The target is a DUF4214 domain-containing protein from Thermotogales.

Target sequence: MEELKAIASACITDNRIYEIVYTISRMSEGDLQNFRSKVVGYFMARNSPEDMEAYKFYKIILEDENAKKVLELYEEIKNRKGQ

Starting nanobody, numbered sequentially along the chain: QVQLVESGGGLVQPGGSLRLSCAASGFSIGSVENLLIGWFRQAPGQGLEAVAAILVSTGVKYYADSVKGRFTISRDNSKNTLYLQMNSLRAEDTAVYYCAAKEYDPSDPSTLRTYWGQGTLVTVSS

All structures and binding outcomes here come from a prediction model, and none has been measured.

The first mutant, N34→D in the nanobody's CDR1, is predicted to strengthen binding. The asparagine hydrogen-bonds to target K59, and the aspartate turns that contact into a salt bridge. The two side chains are nearly the same size, so the gain probably comes from placing a negative charge beside the lysine. This mutant becomes the parent.

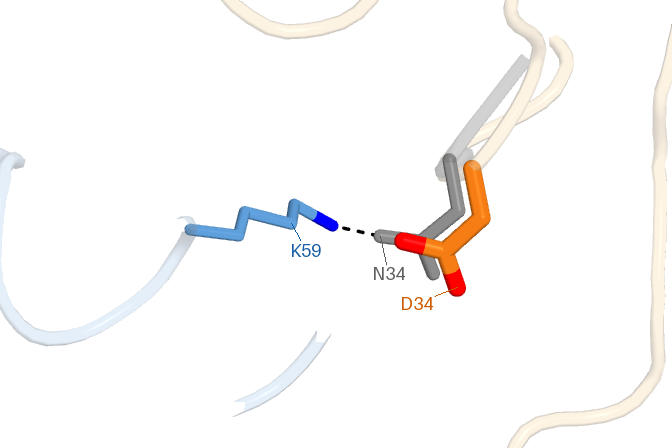
N34→D beside target K59, with the old side chain in gray, the new one in orange and the target residue in blue. Each close-up shows one of several predicted models, with close polar atoms joined by dashes; the discussion ignores those that don't recur across predictions.

Combining A53→I and L55→V in CDR2 with K102→D in CDR3 is predicted to weaken binding sharply, so the parent stays. In the parent, binder A53 and K102 both rest against target M44, and K102 also hydrogen-bonds to target N47 and the backbone of R46. Binder L55 only grazes the target. The mutant cannot be placed reliably; crowding at 53 and loss of the lysine's long reach are both plausible causes.

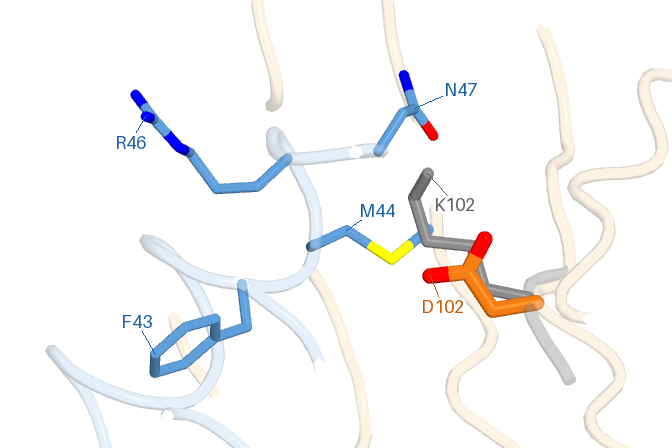
K102→D overlaid on the parent's pose, near target F43, M44, R46 and N47.

With Y62→N, A100→G and T114→V, binding is predicted to weaken, and the set is dropped. Binder Y62 lies across target S37, V40 and G41, a stretch of helix that asparagine would cover less fully. Valine also lacks the hydroxyl that lets binder T114 hydrogen-bond to target N47, while binder A100 only brushes target M44. Without a dependable mutant structure, these remain candidate explanations.

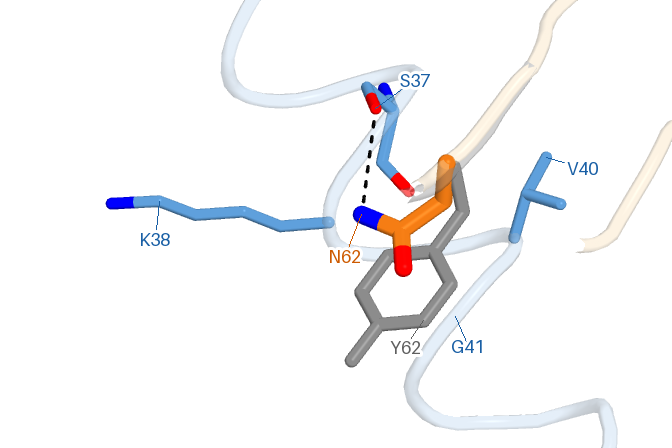
Y62→N with target S37, K38, V40 and G41.

The mutant carrying L36→V, Y62→F and A100→R is predicted to leave binding about the same, and it is not kept. Phenylalanine covers the same target residues as tyrosine, suggesting that the ring matters more than the hydroxyl. Binder R100 leans on target M44 and hydrogen-bonds to its backbone and to target N47, whereas the shorter V36 keeps target M44 but loses F43 and Y55. Elsewhere, binder L55 gains target V40, binder K102 bonds to the backbone of target F43, and binder T58 leaves target E63. The gains and losses may simply cancel.

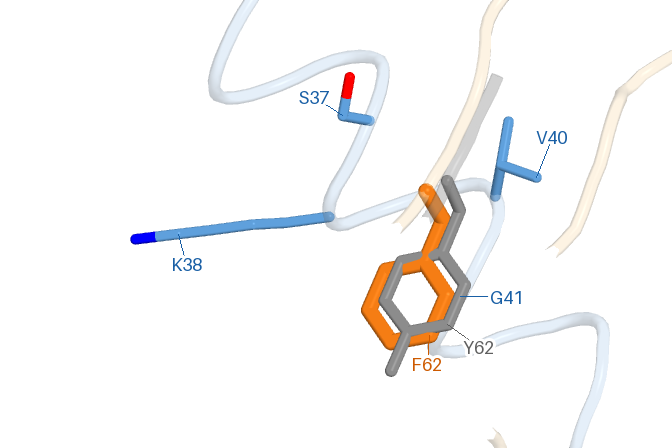
Y62→F with target S37, K38, V40 and G41.

Pairing Y62→L with A100→V is predicted to weaken binding greatly, and no clear bound arrangement emerges. Leucine is hydrophobic but has no flat face to lay over target G41, where the absence of a side chain exposes the helix backbone. That would fit the asparagine and phenylalanine results, although a branched valine near target M44 could also contribute. The parent is unchanged.

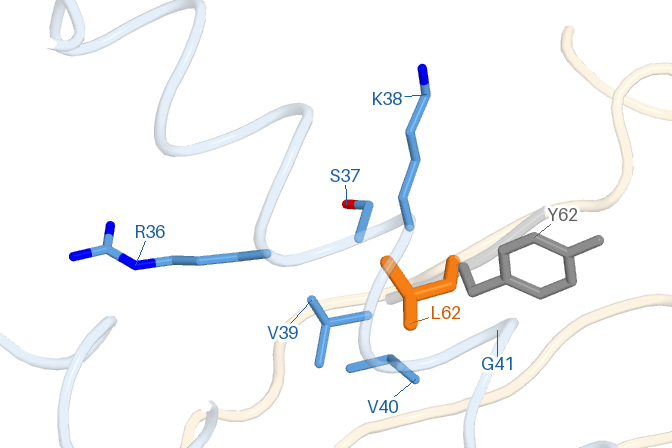
Y62→L overlaid on the parent's pose, alongside target residues R36 through G41.

Next, G38→N, L55→I and T58→P together are predicted to weaken binding and are set aside. In the parent, binder G38 just reaches target M44, binder L55 skims target V40, Y55 and K59, and binder T58 sits against target E63. Asparagine may not fit at 38, or proline may distort CDR2, but the mutant's placement is too uncertain to tell.

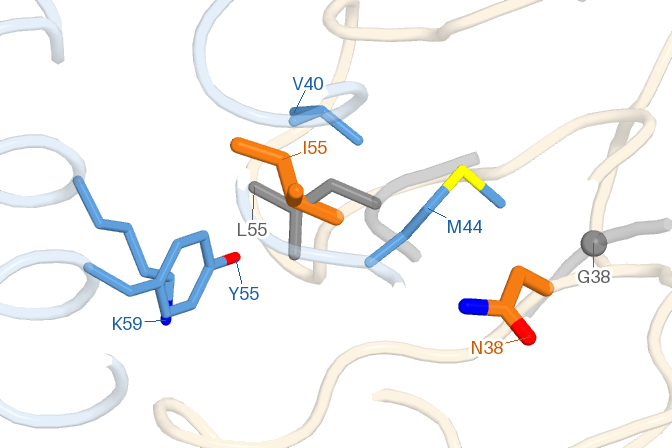
L55→I and G38→N with target V40, M44, Y55 and K59.

On its own, G38→S is predicted to weaken binding, so the glycine stays. Its faint contact with target M44 hardly explains this, and the mutant gives no trustworthy complex. Perhaps there is no room for even a small side chain here, which would also fit the asparagine result.

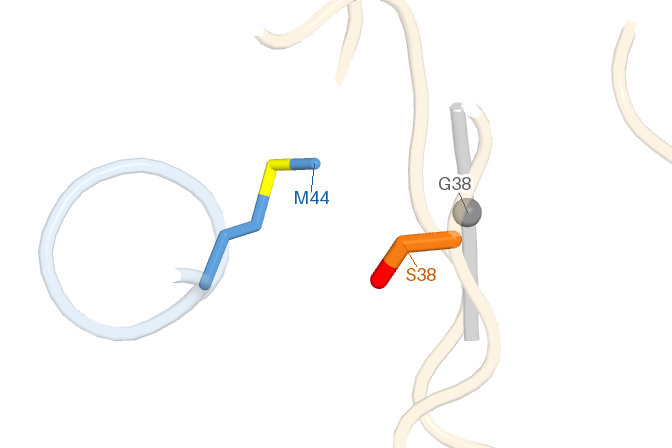
G38→S beside target M44.

Introducing L36→V with P109→E is predicted to weaken binding, and neither is retained. Binder L36 nestles against target F43, M44 and Y55, and binder P109 against target P49, M52 and E53. The new contacts are unresolved, but valine may give up hydrophobic surface as it did before, and glutamate may be repelled by target E53.

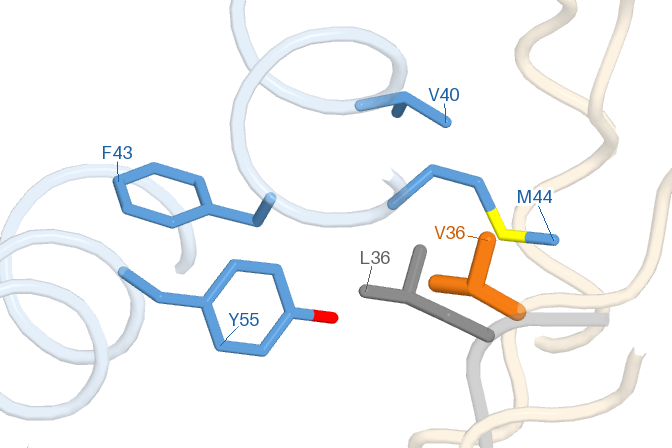
L36→V with target V40, F43, M44 and Y55.

For L55→N, Y62→P and L112→D, the prediction is much weaker binding, with no convincing complex, so the parent stands. Proline removes the ring at 62 and may disturb the neighboring backbone, where binder K61 hydrogen-bonds to target S37. Aspartate puts a charge where binder L112 meets target N47 and M52, and asparagine makes position 55 polar. Their effects cannot be separated.

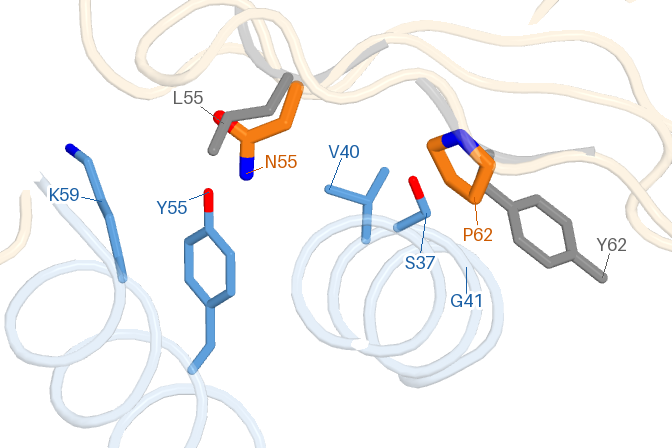
Y62→P and L55→N overlaid on the parent's pose, with target S37, V40, G41, Y55 and K59.

The single mutation A53→Q is predicted to weaken binding severely and is discarded. The alanine's methyl group sits directly against target M44. The model finds no reliable fit for the mutant, most likely because a long, polar side chain does not suit this tight, nonpolar spot.

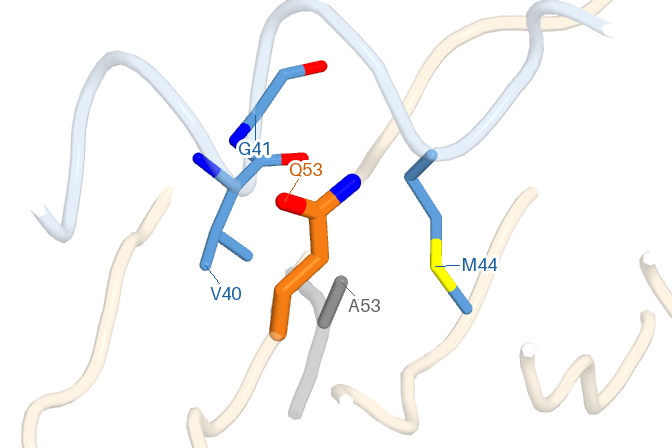
A53→Q with target V40, G41 and M44.

Together, V60→T and P106→D are predicted to strengthen binding. Threonine has much the same shape as valine and keeps the contacts with target R36 and V40. Binder P106 is only marginally in touch with target K56, whereas D106 forms a salt bridge with it, and binder L55 also settles onto target V40. The new charge pair is an appealing explanation, though this mutant does not isolate it. Both mutations enter the parent.

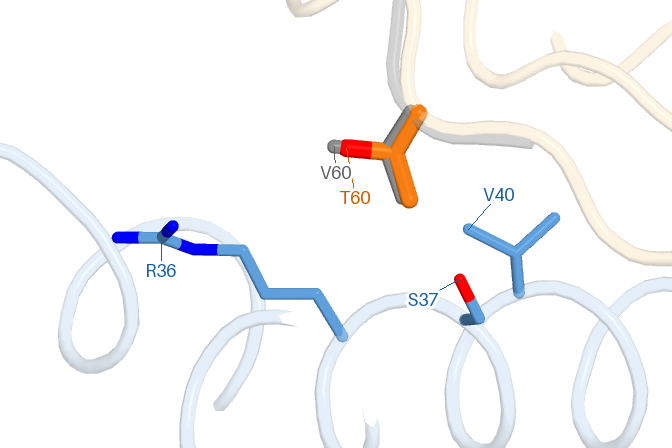
V60→T with target R36, S37 and V40.

Making L55→F and Y104→Q in this parent is predicted to weaken binding by a wide margin, and the pair is rejected. Binder Y104 lies against target M52 and Y55, both good partners for an aromatic ring, and glutamine would offer them less surface. Phenylalanine might also be too bulky where binder L55 meets target V40. The mutant's structure is too uncertain to check either idea.

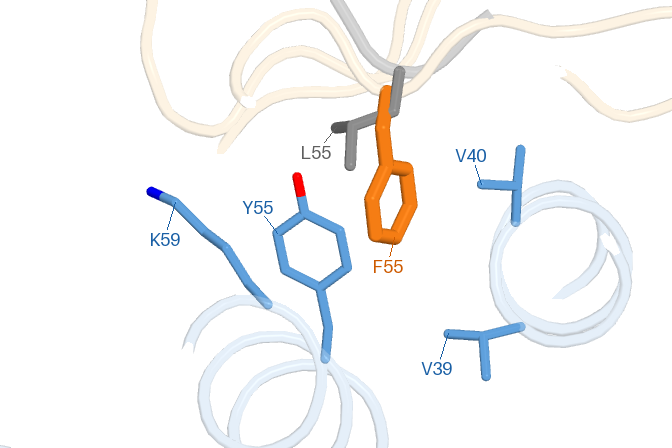
L55→F with target V39, V40, Y55 and K59.

The combination of I37→W, A53→I and T58→Y is predicted to weaken binding drastically and goes no further. Each adds bulk: at 37 on the fringe of target M44, at 53 directly against it, and at 58 beside target E63. No credible binding mode results. Crowding at 53 is again a suspect, but tryptophan could also upset the nanobody's own fold.

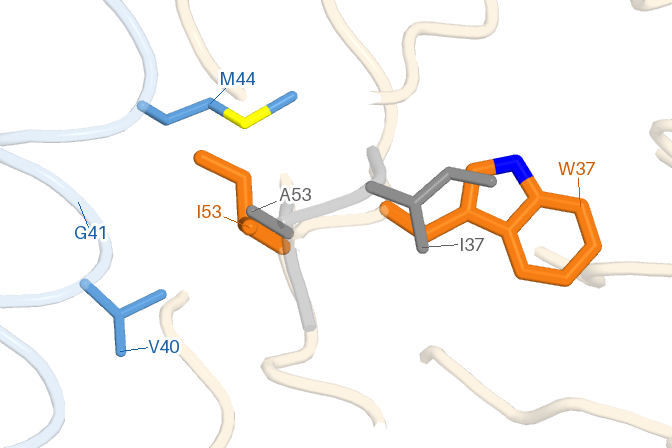
A53→I and I37→W with target V40, G41 and M44.

A53→V alone is predicted to weaken binding, so alanine remains. Valine keeps target M44 and adds target V40, but binder L36 loses its contact with target Y55. The extra bulk seems to nudge the surfaces apart, consistent with the heavier losses in mutants carrying isoleucine or glutamine here. A contact gained locally can cost one elsewhere.

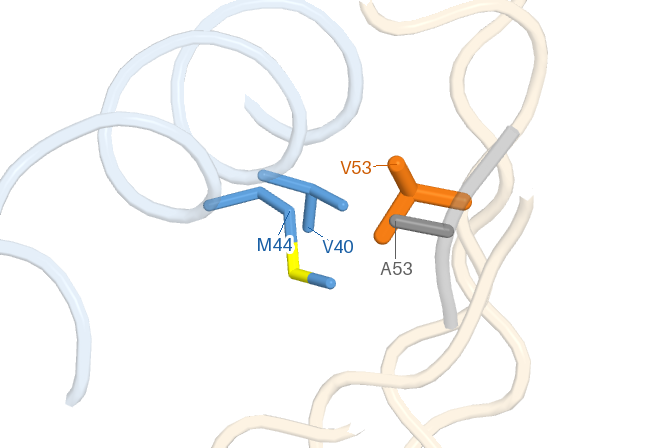
A53→V with target V40 and M44.

When D34→N, G59→N and T60→V are combined, binding is predicted to weaken, and the parent is kept. Binder D34 by now forms salt bridges with target K56 and K59, and asparagine retains only a hydrogen bond to K59. Binder position 59 has no lasting target contact either way, and valine at 60 meets the same residues as threonine. Binder L55 slips off target V40, while binder K102 gains a hydrogen bond to the backbone of target M44. Given the first mutant, the lost charge is the likeliest cause.

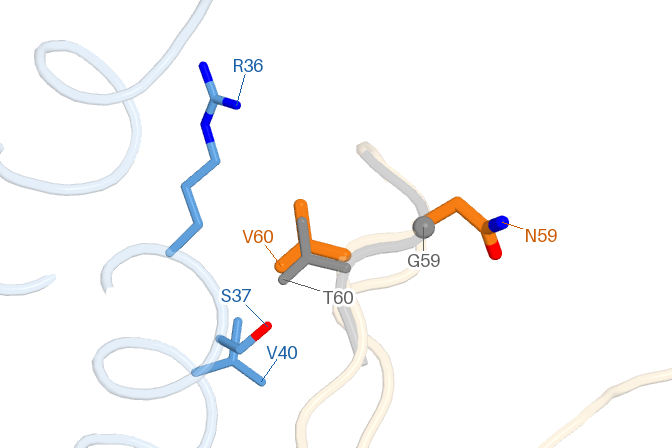
T60→V and G59→N with target R36, S37 and V40.

The mutant with L36→I, K61→I and P109→S is predicted to strengthen binding and becomes the parent. Binder I36 keeps target F43 and M44 but releases Y55. Binder D34 now rests against that tyrosine and hydrogen-bonds to it, and binder E33 gains a salt bridge with target K59. The bond from binder position 61 to target S37 survives because it uses the backbone, while binder S109 gives up the proline's contact with target M52. A better-seated CDR1 may explain the gain, but no single mutation can be credited.

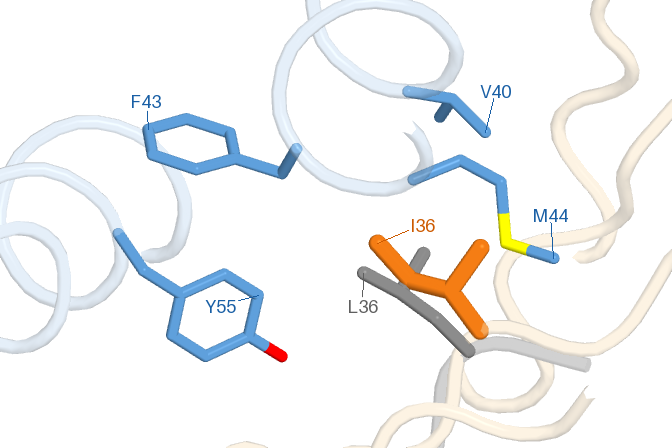
L36→I with target V40, F43, M44 and Y55.

That mutant is the best design overall, carrying N34→D, L36→I, V60→T, K61→I, P106→D and P109→S. It is predicted to bind far more strongly than the starting nanobody, with moderate confidence in the modelled interface.

Final sequence: QVQLVESGGGLVQPGGSLRLSCAASGFSIGSVEDLIIGWFRQAPGQGLEAVAAILVSTGTIYYADSVKGRFTISRDNSKNTLYLQMNSLRAEDTAVYYCAAKEYDDSDSSTLRTYWGQGTLVTVSS

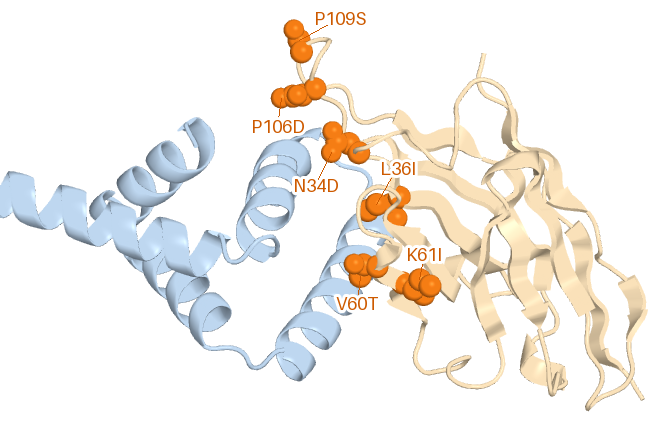
The final complex, with the target in pale blue, the binder in pale orange and side chains that differ from the start as orange spheres.

Against this target, the predictions favor a snug nonpolar fit around its M44, supplied by binder F40, a small A53 and isoleucine or leucine at 36. They also favor acidic residues at binder positions 33, 34 and 106, facing target K59 and K56. An aromatic ring at binder 62 suits the target's S37, V40 and G41, and binder Y104 covers the target's F43, M52 and Y55. Binder K102 and L112 hold the target loop around N47. These two and Y104 look worth keeping, though each was changed only alongside other mutations.

The predictions disfavor anything larger than alanine at binder position 53, adding a side chain at 38, and removing the charge at 34. Every mutant lacking a ring at 62 is also predicted to bind more weakly, so tyrosine or phenylalanine is the safer choice there.